The starting design is a 69-residue minibinder that lays its first helix and part of a sheet against a mostly helical patch of its target, a DUF4442 domain-containing protein.

Target: MSQLNFISRSLAPLQALPSFLRTRAQSVLFQRMVPFTGTAGIQFDEVSSDRVALRLANGRRVRNHIGGVHAAAAGLLAETATGFVVAVNLPDDKLPLLRSMKIDYKRRAQGGLRAVATLTPEQRQSFLDQPKGDVAVAVTVTDESGASPMECEFVWAWVTKGV

Starting design: DMVEFVEDILLEVGEEWGEIKYPGELEDVEVELVIEPDPDRPGERATITITLNLSSGETPVYTYSTPLN

This is the structural model for those sequences.
Amino acid sequence: MSQLNFISRSLAPLQALPSFLRTRAQSVLFQRMVPFTGTAGIQFDEVSSDRVALRLANGRRVRNHIGGVHAAAAGLLAETATGFVVAVNLPDDKLPLLRSMKIDYKRRAQGGLRAVATLTPEQRQSFLDQPKGDVAVAVTVTDESGASPMECEFVWAWVTKGV
Amino acid sequence: DMVEFVEDILLEVGEEWGEIKYPGELEDVEVELVIEPDPDRPGERATITITLNLSSGETPVYTYSTPLN
């Protein structure tokens, strides 16, 4: 784990833990930073320098009126995955900002959801090289059938603090 | 600081885990995160210690360590 910022420096010691404690500790860490992720029950399965994998069960608190995961919770899952893969890579002097999100809901989700967000090496390098910019973060959301019930595009910007 | 932030997280996780492992017996949890030069390789090492203080008077101790690269 790269130690570019407070988030990544805090995540690095957690790698000492056995997987069942590590997964819970990572989820608590992000919940402290964004409490809404805890309210929704988002679980952080994988956090690395270029990849964030999250899960959201089809639990009562996120269920819509027809028994599936609420559209807003699905959007939160993708926003969280894309936002944290950026946040793990931004130097401490830079701030992430969600610029835009576009979501096409294609079909009903079957069960819970999993979101995987990734960055290319070129995208990661631009965070270091440029005082401001934006990136369209690759994210895939799948349900328990293995299909993708939604297509989405999340654009995250960054700016340098105190400019 | 970062150590205190991580220790607070470890305390919450340790309390949850300790109550599952020793239901009704957990009185207190102590946690410690130490970051220091690694004796075996260049760089630092993180060591996490979780101590469960049980009503029996027993204090199981769990230690986990990793190099920080």

Every structure and outcome described here is computed, and none is measured.

Along the binder's helix, Phe5, Ile9, Leu10, Val13 and Trp17 meet a largely nonpolar target surface that includes Phe6, Leu17, Phe20, Leu21, Ala25, Val28 and Leu29. The binder's Glu12 and Glu16 form salt bridges with the target's Arg32 and Arg24, respectively, while its sheet covers the target around Pro13 and Ala16. Each step makes a swap in the best design so far, the current lead, and is judged against it.

What does E19R, a charge reversal in the binder's helix, do? It is predicted to stabilize the complex and becomes the current lead. Neither Glu19 nor Arg19 keeps steady contact with the target, so the contacts do not explain the gain.

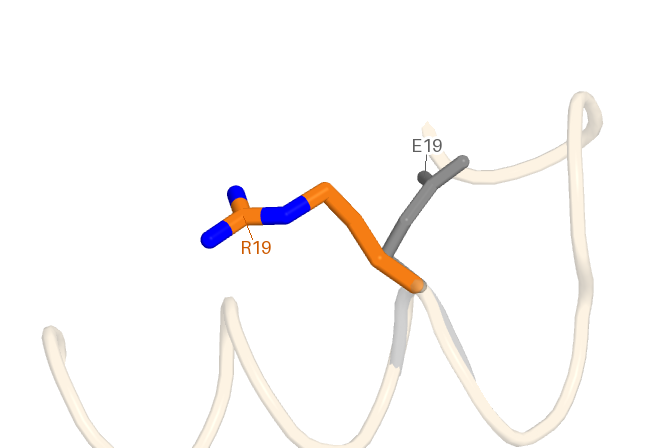
E19R, with no target residue near enough to draw; close-ups show the old side chain in gray, the new one in orange and target residues in blue. Throughout, dashed lines are the polar contacts of just the one model drawn; some don't hold up in repeat predictions, and the text doesn't count them.

How does Y64F, in the binder's third strand, compare? It is predicted to be harmless but no better, so Tyr64 stays. In this lead the tyrosine rests on the target's Ala16, Leu17 and Pro18. Phenylalanine keeps these and also reaches Leu21, which suggests that the ring does the work and the hydroxyl is dispensable.

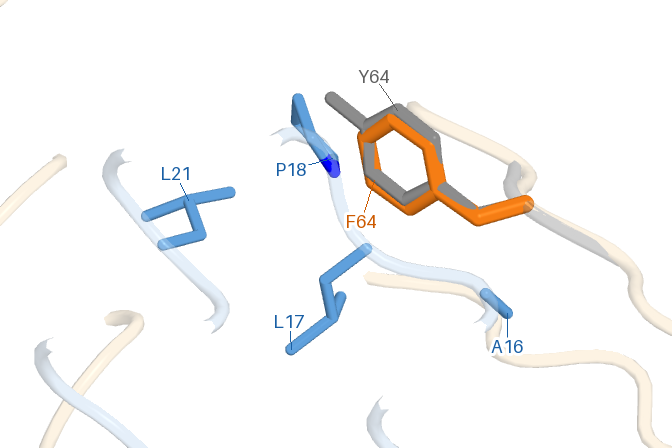
Y64F beside the target's Ala16, Leu17, Pro18 and Leu21.

What follows from T66K, farther along that strand? The calculation disfavors it. Lysine lies against the target's Gln15 and Ala16 just as threonine does, but elsewhere the binder's Ile9 loses touch with the target's Arg32. A long, positive side chain may suit this arginine-rich target poorly, and threonine is also the better strand former.

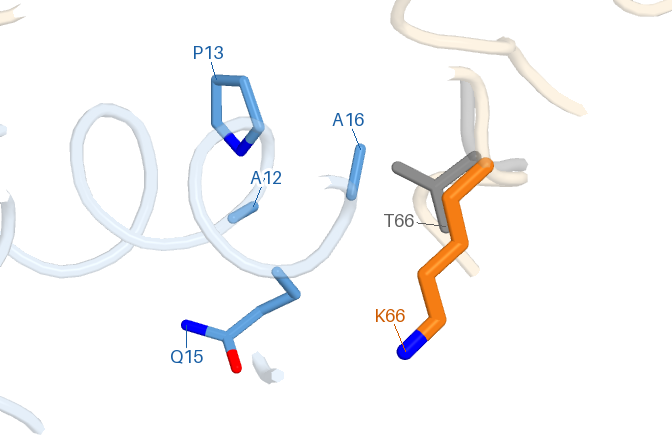
T66K with the target's Ala12, Pro13, Gln15 and Ala16.

What happens with I9Q, in the middle of the binder's helix? It is predicted to destabilize the complex severely. Ile9 sits among the target's Ala25, Val28, Leu29 and Arg32, whereas the glutamine variant cannot be placed reliably on the target. The likely cost is burying an amide, which needs hydrogen-bond partners, against mostly hydrocarbon surface.

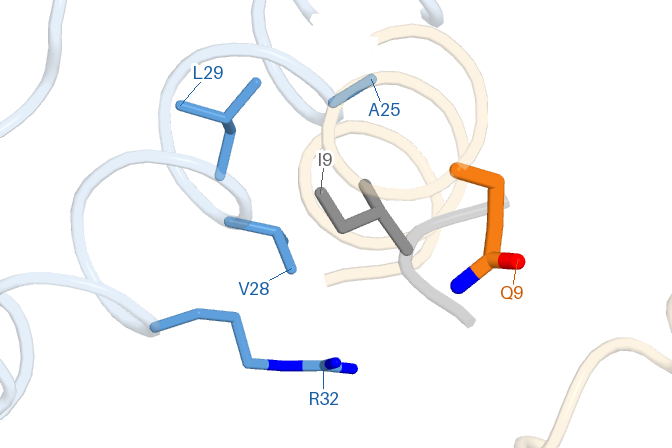
I9Q laid onto the earlier pose, with the target's Ala25, Val28, Leu29 and Arg32.

How does E16Q, which removes a charge from the helix, fare? The calculation is indifferent, and the lead stands. The salt bridge from the binder's Glu16 to the target's Arg24 becomes a hydrogen bond. A neutral polar group with the same reach apparently serves about as well.

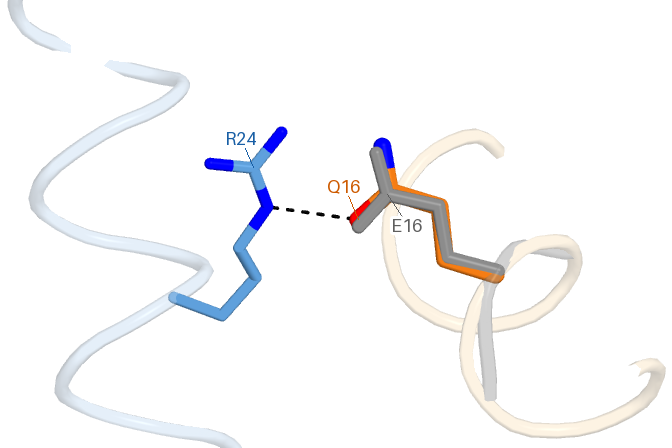
E16Q facing the target's Arg24.

And E16D, which keeps the charge on a shorter side chain? This swap is predicted to be harmful. The salt bridge to the target's Arg24 survives, but the binder's Asp8 loses its backbone hydrogen bond to Arg32, and its Val13 leaves the target's Val28. The helix may shift to let aspartate reach, or suffer from its weaker helical preference. Together with the glutamine result, this suggests that length matters more than charge here.

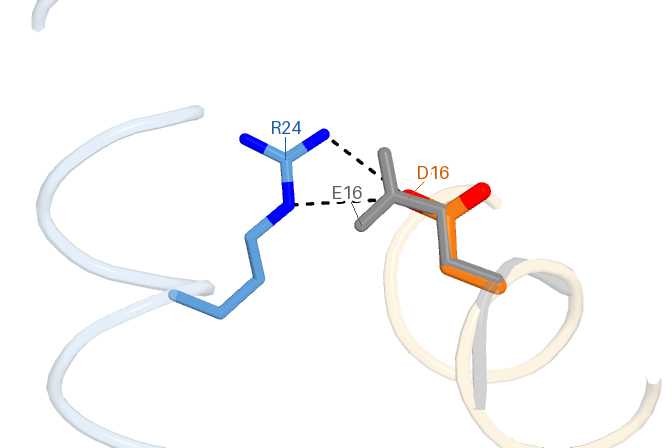
E16D facing the target's Arg24.

What comes of M2E, at the start of the helix? The calculation favors it, and it joins E19R in the current lead. Met2 touches the target's Phe6, Arg9 and Ser10. Glutamate gives up Ser10 but stays against Phe6 and Arg9, and adds a salt bridge to that arginine. The charge pair probably accounts for the gain, perhaps helped by the general fit of acidic residues at a helix's amino end.

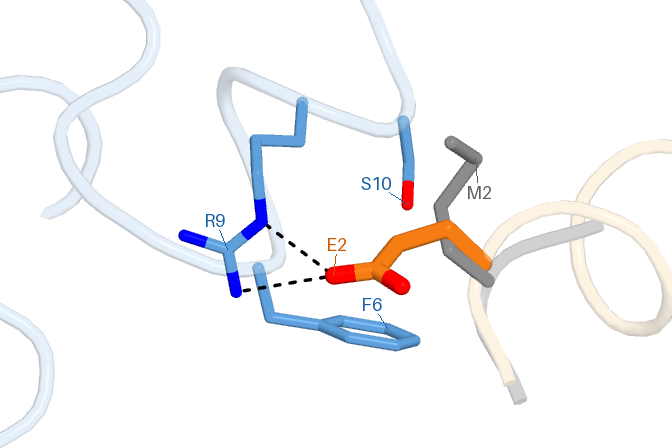
M2E with the target's Phe6, Arg9 and Ser10.

What is the effect of V13T, which replaces a methyl group with a hydroxyl? It is predicted to be very harmful. The binder's Val13 nestles against the target's Arg24, Ala25 and Val28, but with threonine no dependable binding arrangement emerges. Since the two side chains are similar in shape, polarity is the likely problem.

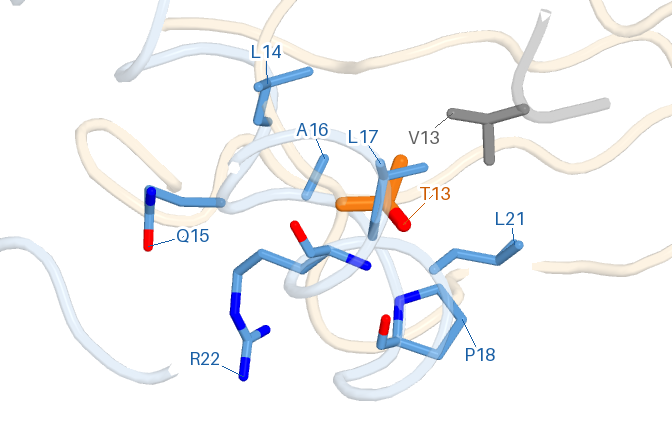
V13T laid onto the earlier pose, with the target's stretch from Leu14 to Pro18, plus Leu21 and Arg22.

Where does D8Y leave the design? It is strongly disfavored by the calculation. The binder's Asp8 makes a backbone hydrogen bond to the target's Arg32, while tyrosine only leans against that residue. Losing this bond, along with a negative charge near the arginine, plausibly outweighs anything the ring adds.

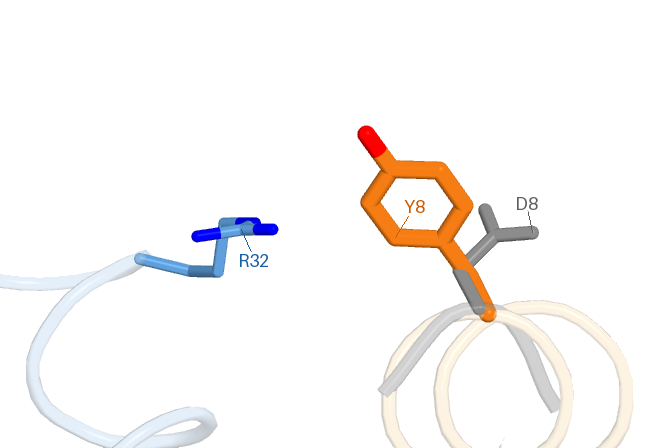
D8Y next to the target's Arg32.

What does Y64F do now that the lead carries Glu2? Again it is predicted to be neutral, and tyrosine stays. This time both rings contact the target's Ala16, Leu17, Pro18 and Leu21, supporting the view that either aromatic residue will do.

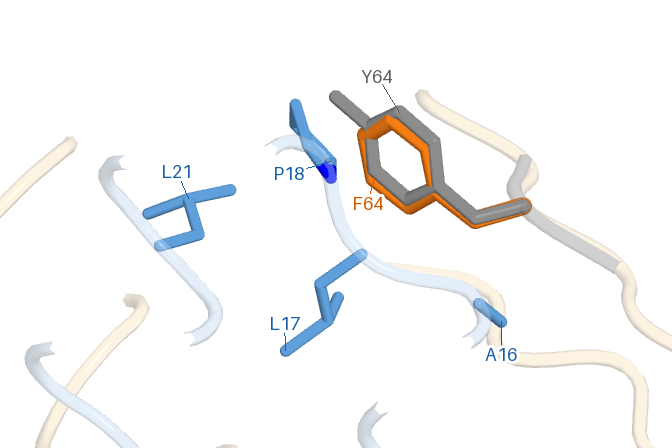
Y64F in the Glu2 design, with the target's Ala16, Leu17, Pro18 and Leu21.

What about S65V, next door in the strand? It is predicted to be harmless, with no gain to carry forward. Serine and valine both only graze the target's Ala16, so the added hydrocarbon has little to cover. The binder's Tyr64 slips off the target's Leu21 at no evident cost.

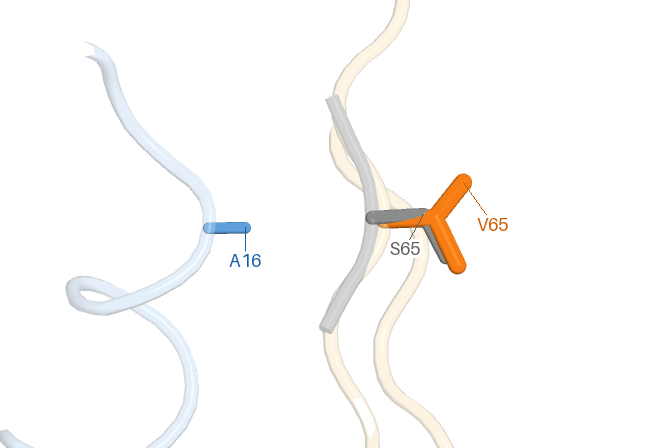
S65V near the target's Ala16.

How does V13A, a smaller nonpolar side chain in the helix, turn out? It is predicted to destabilize the complex greatly. The valine's fit against the target's Arg24, Ala25 and Val28 gives way to an uncertain placement of the binder. Alanine probably leaves a gap. Read alongside threonine, it suggests that this position needs both bulk and nonpolar character.

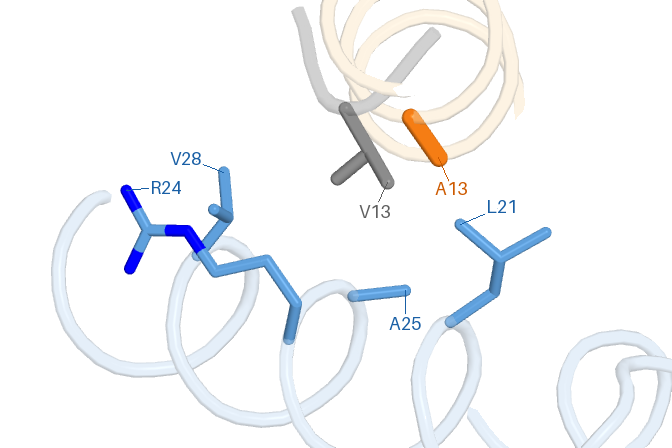
V13A laid onto the earlier pose, with the target's Leu21, Arg24, Ala25 and Val28.

What does the calculation make of L10M? It disfavors the swap heavily. The binder's Leu10 presses against the target's Leu17, and the methionine variant finds no trustworthy position on the target. Both residues are hydrophobic, so leucine's branched shape may matter, either at the interface or in holding the binder's helix against its own sheet.

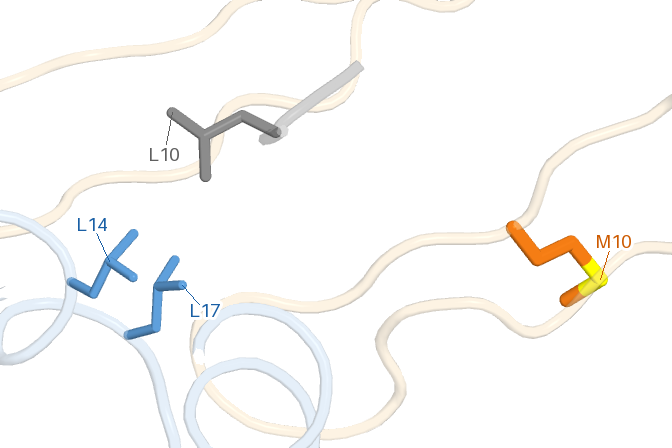
L10M laid onto the earlier pose, with the target's Leu14 and Leu17.

What results from P39E, in a binder loop? The predicted effect is negligible, and the lead is unchanged. Neither proline nor glutamate has lasting contact with the target. The binder's Tyr64 again lets go of the target's Leu21, so that contact seems to matter little.

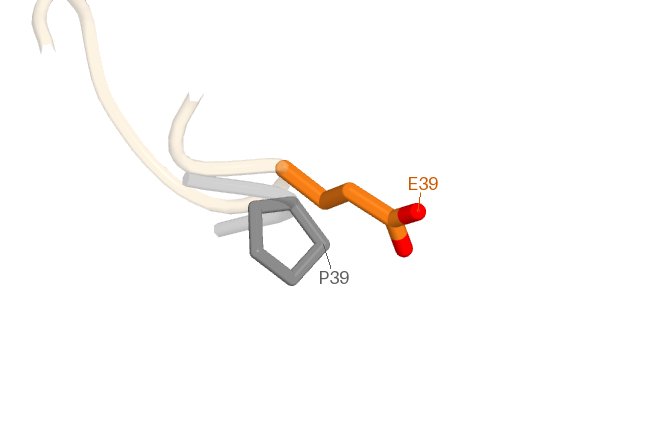
P39E, with no target residue near enough to draw.

How does E2F, an aromatic ring at the start of the helix, perform? It is predicted to be very harmful. Phenylalanine keeps the contacts with the target's Phe6 and Arg9 but cannot form the salt bridge, and the binder's Tyr64 loses the target's Leu21. Since that last loss is tolerated in other steps, the missing charge pair and perhaps the ring's bulk are likelier causes.

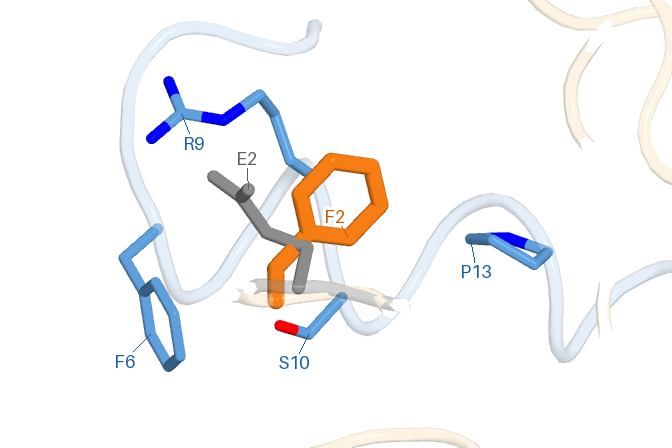
E2F with the target's Phe6, Arg9, Ser10 and Pro13.

And E2R, which reverses the charge there? It is predicted to destabilize the complex. The new arginine lies along the target's Arg9 and forms hydrogen bonds to that residue's backbone and to Gln3. However, the salt bridge and the contact with the target's Phe6 are gone, and the binder's Phe5 parts from the target's Arg32. The new bonds apparently do not make up for placing like charges together.

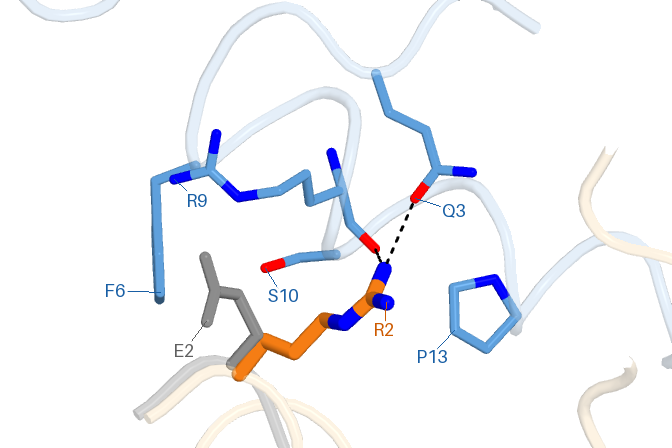
E2R with the target's Gln3, Phe6, Arg9, Ser10 and Pro13.

What does the compact side chain of E2V bring? The calculation disfavors it. Valine still touches the target's Phe6 and Arg9, without a salt bridge, and the binder's Tyr64 loses the target's Leu21. Methionine, phenylalanine, arginine and valine all trail glutamate, which points to the negative charge as its advantage.

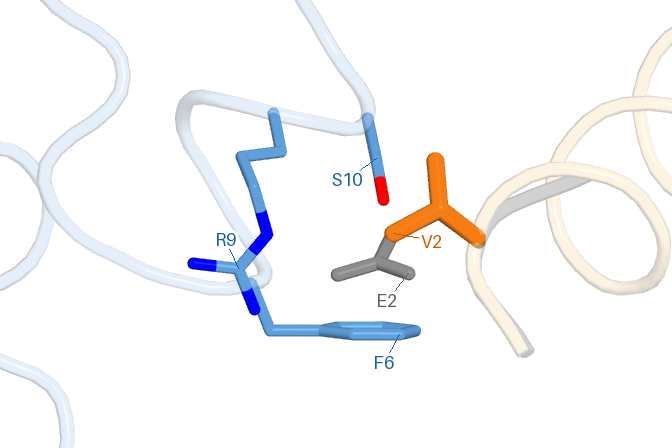
E2V with the target's Phe6, Arg9 and Ser10.

How does L10V, a shorter branched residue, compare? It is predicted to destabilize the complex sharply. Where the binder's Leu10 meets the target's Leu17, valine yields no settled model of the pair. It may fall short of its partner, and it is less suited to a helix. As with methionine, hydrophobicity alone seems insufficient.

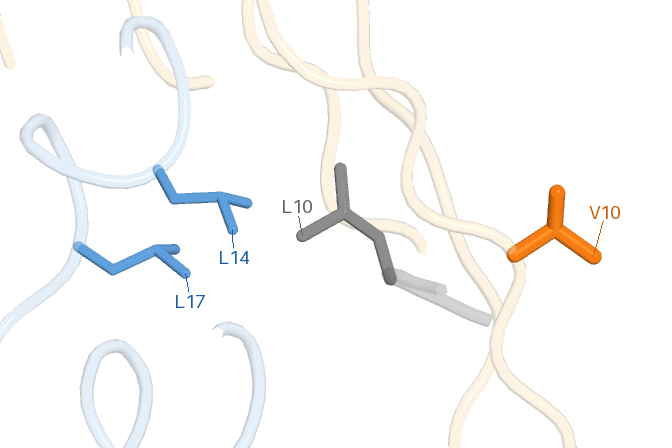
L10V laid onto the earlier pose, with the target's Leu14 and Leu17.

The best design overall carries M2E+E19R. The calculation strongly favors it over the start and models its interface with confidence.

Final design: DEVEFVEDILLEVGEEWGRIKYPGELEDVEVELVIEPDPDRPGERATITITLNLSSGETPVYTYSTPLN

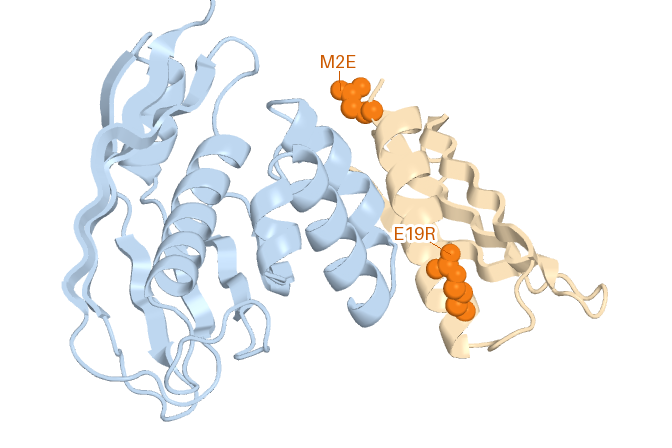
The final complex, with the target in pale blue, the binder in pale orange and the side chains changed by M2E+E19R as orange spheres.

For this target, the predictions favor a closely fitted nonpolar helix face: binder Ile9 against the target's Ala25, Val28 and Leu29, binder Leu10 against Leu17, and binder Val13 against Arg24, Ala25 and Val28. Every replacement tried at these positions, whether polar, smaller or differently shaped, carries a large predicted penalty. The binder's Phe5 and Trp17 extend this face but are untested.

Around that core, the predictions favor partners for the target's arginines: glutamate at binder position 2 for Arg9, Asp8 and the untested Glu12 for Arg32, and glutamate or glutamine at 16 for Arg24. On the sheet they accept either tyrosine or phenylalanine at 64 and prefer threonine at 66. They also favor the binder's Arg19, for reasons the contacts do not reveal, while the swaps at 39 and 65 make little difference. They argue against nonpolar or positive residues at 2, tyrosine at 8, aspartate at 16 and lysine at 66.